# Designing a minibinder against an LprI domain protein

The target was the lysozyme inhibitor LprI N-terminal domain-containing protein from Betaproteobacteria bacterium GR16-43.

Target sequence: MKTLLALLLLPAGFALAQATPEPAAPASPDPAKPLATRAEYSACLDKAEALQANRKALEVRRAAYDEGIATLQADMTAHADAGNSIDDSKKGRLASYNARGAELNGRRIRLASDATQLGKDLEDHNRRSNELKTQCGGMKVSPEDRDAVQAERAKKK

Starting binder: MNIIIFLFLLPLLKYIISSDDEEEVKEVAKKFLEATGDDDEIKEMLDDAINIKFKFKKSDDNDFFFD

Folding the sequences together gives this model.
């Protein structure tokens, strides 16, 4: 009788024979770095929090710079267009046009100054971020100290 | 300062802050600066726009506490 070949013993036995062990644990990480103290962990969290706040403030200033470019471009274009229709028989119109030109130039100077300071503050932020990565990167802390520091920080709000 | 030059500088600054190609941006800025007589104020404005666009890193400030 050929029906013994249809009993599918091969799939069941084959599946059990192919059972893989539990995934091997990753090779032990290098244990060279000792556990951080509670104080070291807390200081690193404080510095990271300050950098996150600084980044958000820089994002606001960058958005203001982008908007400043767009608005100044529109206003200077409109001012140039207005110059095409100045009636020089009316002294007040020319004076108002020149006063507006001086105002726009003042806005340009302020925009340039703000951009220079923003550029410097971005470089400072990047430097501080790299220092924090070096100081705190890969930090390991006991579960007890992590939980204690996190509880203390939650109380401060 | 020549207002006509600034009418062309502002669109260039807008292009710089919108571009993802830093090398293209630097080449365009260099050509504009050369065409305007290597003015130090124009150079500073172009350099600042490039810094603001290309040196502003995304924050990953918390990632280095985890393995």
């Amino acid at each position: 009788m050929k029906t013994l070949l249809a009993l599918l013993l091969l799939p069941a036995g084959f599946a059990l024979a192919q059972a893989t062990p539990e995934p091997a644990a990753p090779a032990s990480p290098d244990p060279a770095k000792p556990l951080a103290t509670r104080a070291e962990y807390s200081a690193c969290l404080d510095k990271a929090e300050a950098l996150q706040a600084n980044r958000k403030a820089l994002e606001v200033r960058r958005a203001a710079y982008d908007e400043g470019i767009a608005t100044l471009q529109a206003d200077m274009t409109a001012h140039a267009d207005a110059g095409n229709s100045i009636d020089d028989s009316k002294k007040g119109r020319l004076a108002s046009y020149n006063a507006r030109g001086a105002e726009l130039n003042g806005r340009r100077i302020r925009l340039a100054s703000d951009a220079t300071q923003l550029g410097k503050d971005l470089e400072d932020h990047n430097r501080r971020s790299n220092e924090l990565k070096t100081q705190c990167g890969g930090m390991k802390v006991s579960p007890e100290d992590r939980d204690a520091v996190q509880a203390e920080r939650a109380k401060k709000k | 300062m020549n207002i006509i030059i600034f009418l062309f500088l502002l669109p260039l600054l807008k292009y710089i802050i919108s571009s993802d190609d830093e090398e293209e941006v630097k080449e365009v800025a260099k050509k504009f600066l050369e065409a305007t007589g290597d003015d130090d104020e124009i150079k500073e404005m172009l350099d600042d726009a490039i810094n603001i666009k290309f040196k502003f890193k995304k924050s990953d400030d918390n990632d280095f506490f985890f393995d």

Every structure and binding outcome here was computed, and none was measured.

## The third helix and the tail

The first trial, M45I with F64L, underperformed the starting binder in silico, leaving that design as the reference. Binder Met45 had rested against target Ala112, whereas Ile45 only grazed Arg108. Leu64 kept the old phenylalanine's contacts with target Leu132 and Lys133, so the shorter, branched residue at 45 was the likelier cause.

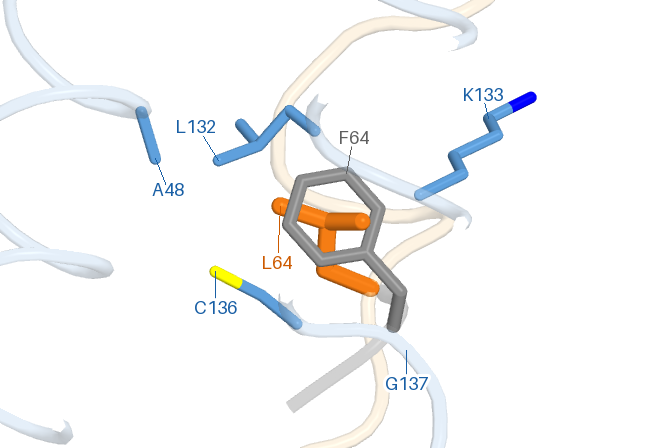
F64L beside target Leu132 and Lys133, with the old side chain gray, the new one orange and target residues blue. The close-ups each come from a single predicted structure, whose polar contacts are dashed; a bond that most other predictions lack is treated as absent in the text.

K53L with F64H weakened the modelled interaction. Binder Lys53 had made no lasting contact, and Leu53 merely brushed target Arg62. The more polar His64 left target Leu132 and Lys133, and binder Leu10 lost Met76, perhaps outweighing small gains elsewhere.

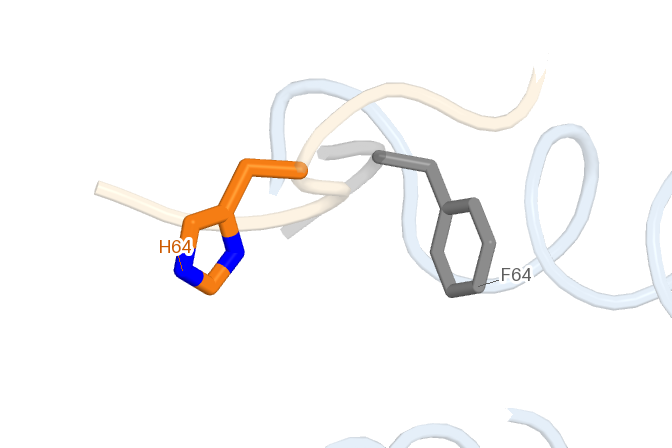
F64H, with the old binder overlaid on the new pose and no target residue close enough to draw.

With L10F and I52T, the design underperformed badly in silico. Binder Leu10 had lain against target Leu72, Gln73 and Met76, and Ile52 among Arg62, Tyr65, Ala115, Leu118 and Leu122. The mutant could not be placed reliably. Phenylalanine may have crowded one patch, or small, polar threonine underfilled the other.

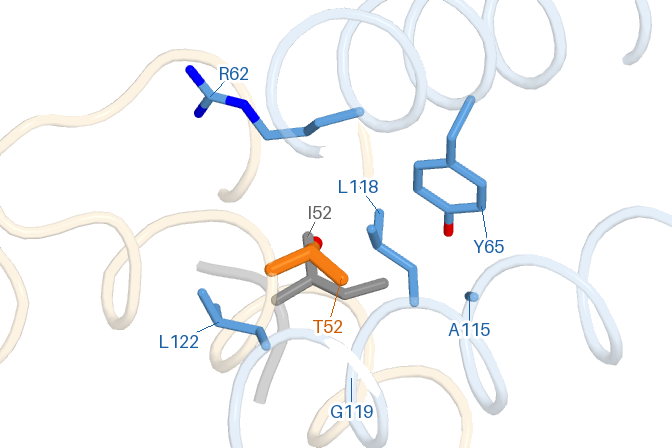
I52T among target Arg62, Tyr65, Ala115, Leu118 and Leu122.

K53S and F64T left predicted binding about level. Binder Ser53 only skimmed target Arg62. Thr64 gave up target Leu132 and Lys133, but binder Phe65 took over, suggesting that the tail could rearrange to cover them.

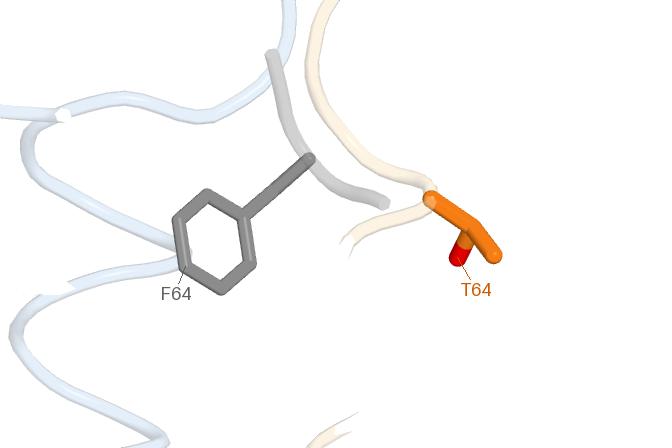
F64T, with the old binder overlaid on the new pose and no target residue in range.

F56M with K58R also made little difference in silico. Binder Met56, flexible and nonpolar, preserved the phenylalanine's contacts with target Leu58, Glu59, Arg62 and Leu122. Arg58 lost only the lysine's marginal touch on target Arg55.

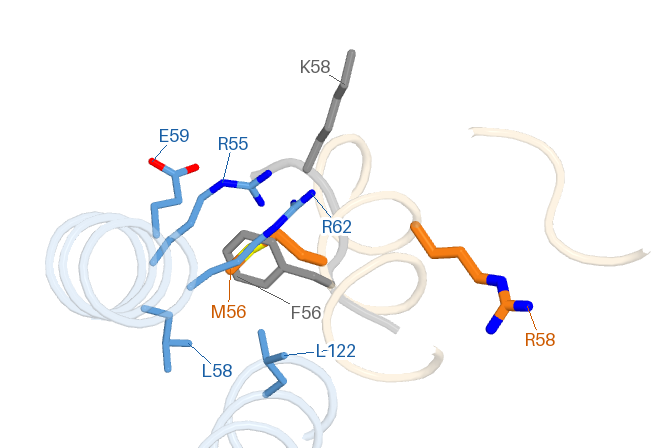
F56M and K58R near target Arg55, Leu58, Glu59, Arg62 and Leu122.

## The first helix and the binder's far end

The K14Q, F64E design matched the reference in silico. Binder Lys14 had grazed target Ile69 and Gln73; Gln14 settled against Ile69 and Ala70 and hydrogen-bonded to Gln73, for no net gain. Charged Glu64 left target Leu132 and Lys133, and binder Phe65 again stepped in.

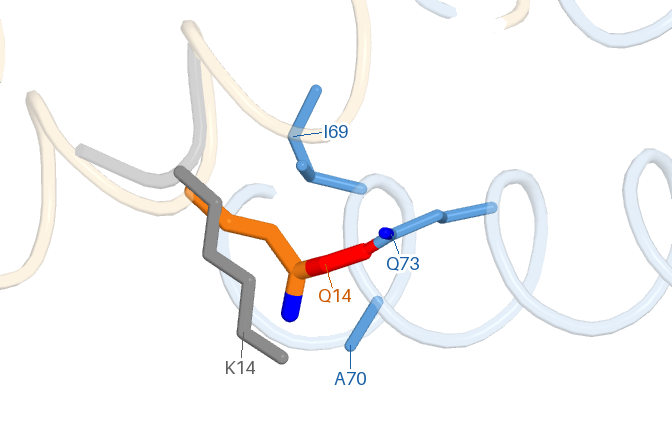
K14Q beside target Ile69, Ala70 and Gln73.

After K57Y and F64S, the modelled interaction held steady. Binder Tyr57 lost the lysine's backbone hydrogen bond to target Arg55, which therefore seemed dispensable. Ser64 disengaged, while binder Phe65 covered target Leu132.

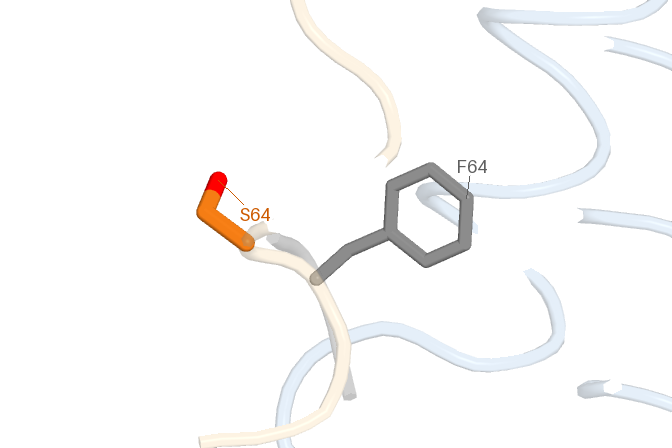
F64S, with the old binder overlaid on the new pose and no target residue near enough to show.

L7D with D67N made the modelled interaction much weaker. Binder Leu7 had leaned on target Met76; Asp7 did not, and the binder moved. Asn67 lost only a faint contact with target Lys140, so placing a charge beside a nonpolar patch was the more plausible fault.

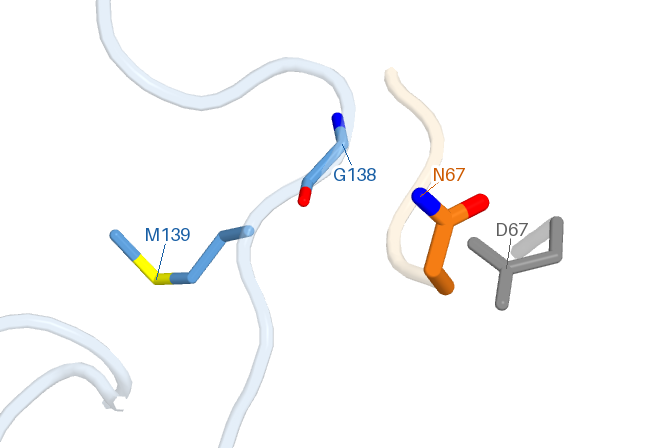
D67N near target Gly138 and Met139, with the old binder overlaid on the new pose.

## Along the third helix

K55Y with K57Y underperformed in silico. Binder Tyr55 lay against target Leu122 and Glu123 but lacked the lysine's backbone hydrogen bond to Asn126, and Tyr57 again lost Arg55. Since K57Y had been tolerated alongside F64S, suspicion fell on position 55.

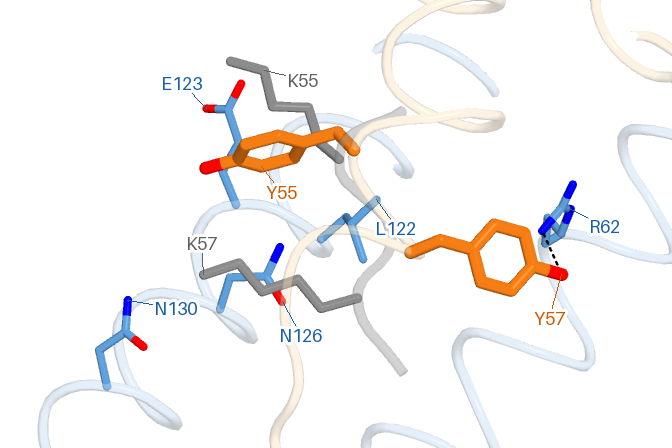
K55Y and K57Y, with target Arg62, Leu122, Glu123 and Asn126.

The modelled interaction weakened sharply with I52M and K58E. Binder Met52 kept target Tyr65, Ala115 and Leu118 but lost Arg62 and Leu122, hinting that isoleucine's branched shape mattered as well as its hydrophobicity. Binder Glu58 traded a light touch on target Arg55 for one on Asn126, and its reversed charge may also have contributed.

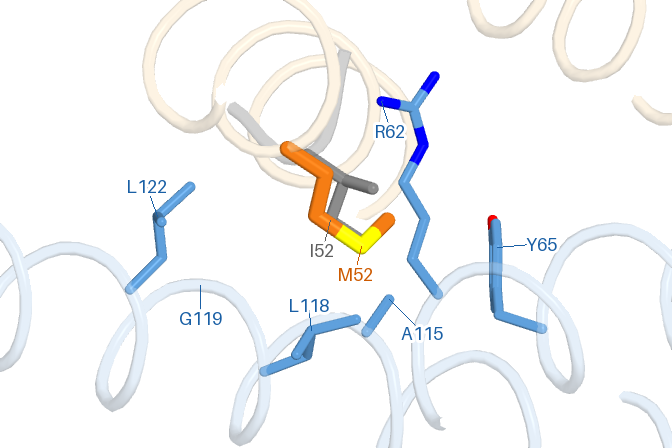
I52M among target Arg62, Tyr65, Ala115, Leu118 and Leu122.

L13M with K58I gave weaker predicted binding. Binder Met13 met target Ile69 just as leucine had, and Ile58 pressed against target Arg55 and Glu59, which lysine had scarcely reached. These contacts did not explain the loss.

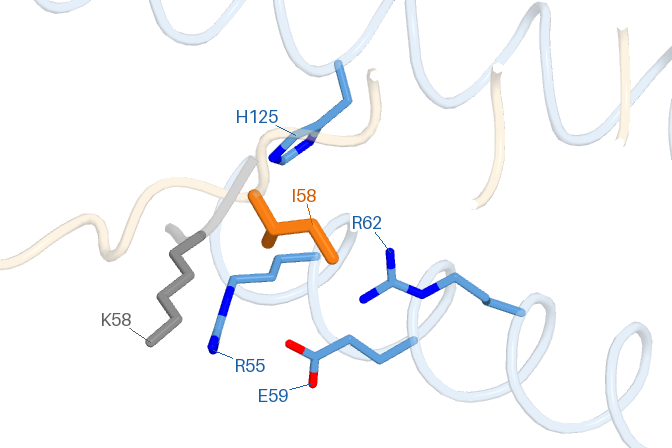
K58I near target Arg55 and Glu59.

## The aromatic contacts

F64W and F65W performed on a par with the reference in silico. Binder Trp64 left target Leu132 and Lys133 to Trp65, whose predecessor had only brushed Cys136 and Met139. Larger rings apparently just reshuffled the tail.

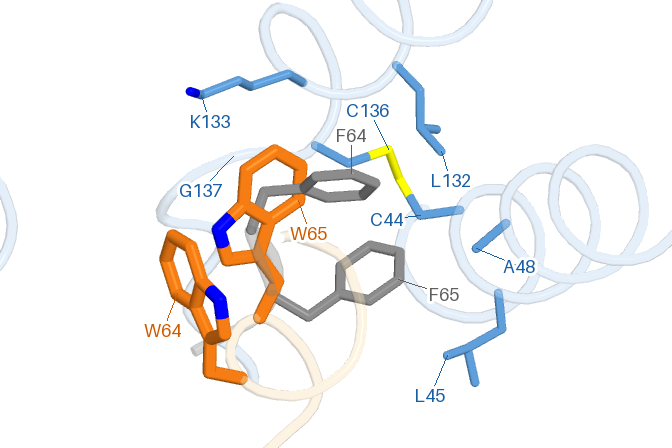
F64W and F65W near target Ala48, Leu132, Lys133 and Cys136.

Predicted binding hardly moved with F6L and L10I. Binder Leu6 retained target Arg108 and added Met76, while Ile10 kept Leu72, Gln73 and Met76. Aliphatic side chains seemed sufficient here.

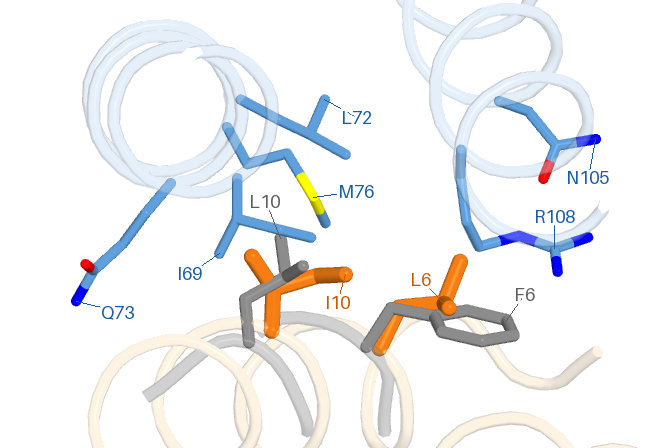
F6L and L10I beside target Leu72, Gln73, Met76 and Arg108.

F56W with F64M was likewise neutral in silico. Binder Trp56 added target Arg55 to the phenylalanine's partners, while Met64 abandoned Leu132 and Lys133 and just reached Ala48. A gain and a loss may have cancelled.

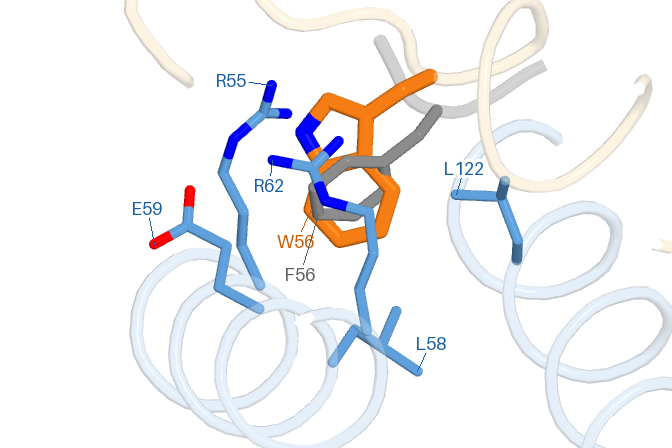
F56W against target Arg55, Leu58, Glu59, Arg62 and Leu122.

## The charged rim

N51K with K53Q outperformed the reference in silico and replaced it. Binder Asn51 had grazed target Leu122 and Glu123; the longer, positive Lys51 lay along Gly119 and formed a salt bridge with Glu123. Binder Gln53 hydrogen-bonded to target Arg62, where lysine had been idle and would have faced a like charge. Either mutation could have driven the gain.

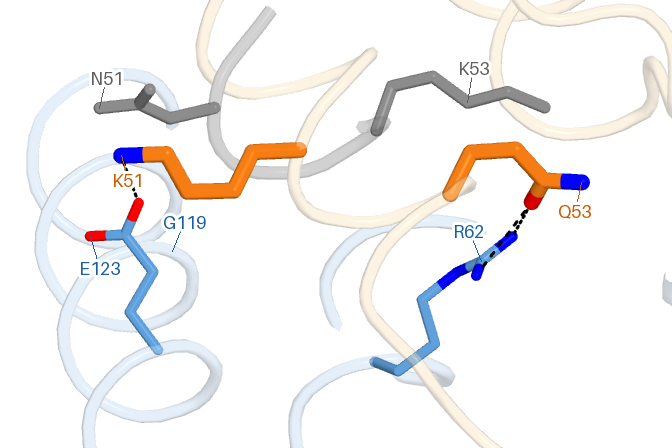
N51K and K53Q with target Arg62, Gly119 and Glu123.

Added to that new reference, S59M and D60K strengthened the modelled interaction and were kept. Binder Ser59 had only skimmed target Arg55, whereas Met59 reached across Arg55, Leu58, Leu122 and His125, plausibly burying more nonpolar surface. Binder Lys60 exchanged the aspartate's faint contact with target Lys133 for a salt bridge to Glu59, despite the nearby positive Arg55. The binder also repositioned, gaining a hydrogen bond to target His125 and losing some bonding to Thr116, so credit could not be assigned.

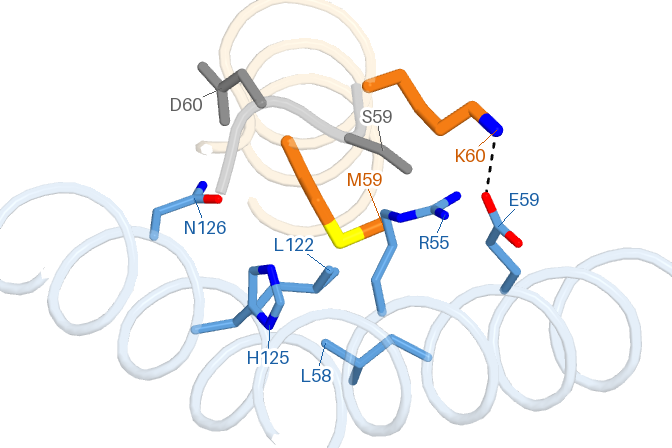
S59M and D60K near target Arg55, Leu58, Glu59, Leu122 and His125, with the old binder overlaid on the new pose.

## The whole interface

The best design carried N51K, K53Q, S59M and D60K. It far outperformed the start in silico, with a confidently predicted interface.

Final binder: MNIIIFLFLLPLLKYIISSDDEEEVKEVAKKFLEATGDDDEIKEMLDDAIKIQFKFKKMKDNDFFFD

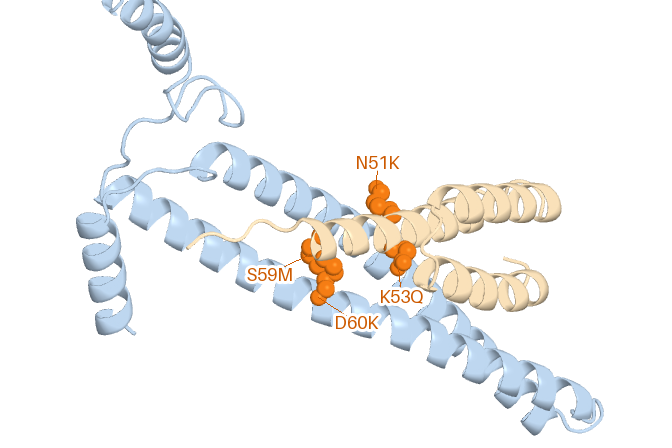
The final complex, with the target pale blue, the binder pale orange and the mutated side chains as orange spheres.

The predictions favored a nonpolar face on the binder's first helix, with Leu7 against target Met76 and leucine or isoleucine at 10 against Leu72 and Gln73. On the third helix, they favored Met45 over target Ala112, branched Ile52 between Tyr65, Leu118 and Leu122, and a large hydrophobic residue at 56, supported by Met59.

Around that core, they favored complementary polar pairs: binder Lys51 with target Glu123, Gln53 with Arg62, and Lys60 with Glu59. The tail tolerated variety, usually when an aromatic residue still covered target Leu132.

Because mutations came in pairs, the warnings remained inferences. The predictions argued most against a charge at binder position 7, a bulky ring at 10 and replacing Ile52, and more mildly against isoleucine at 45 or 58 and tyrosine at 55.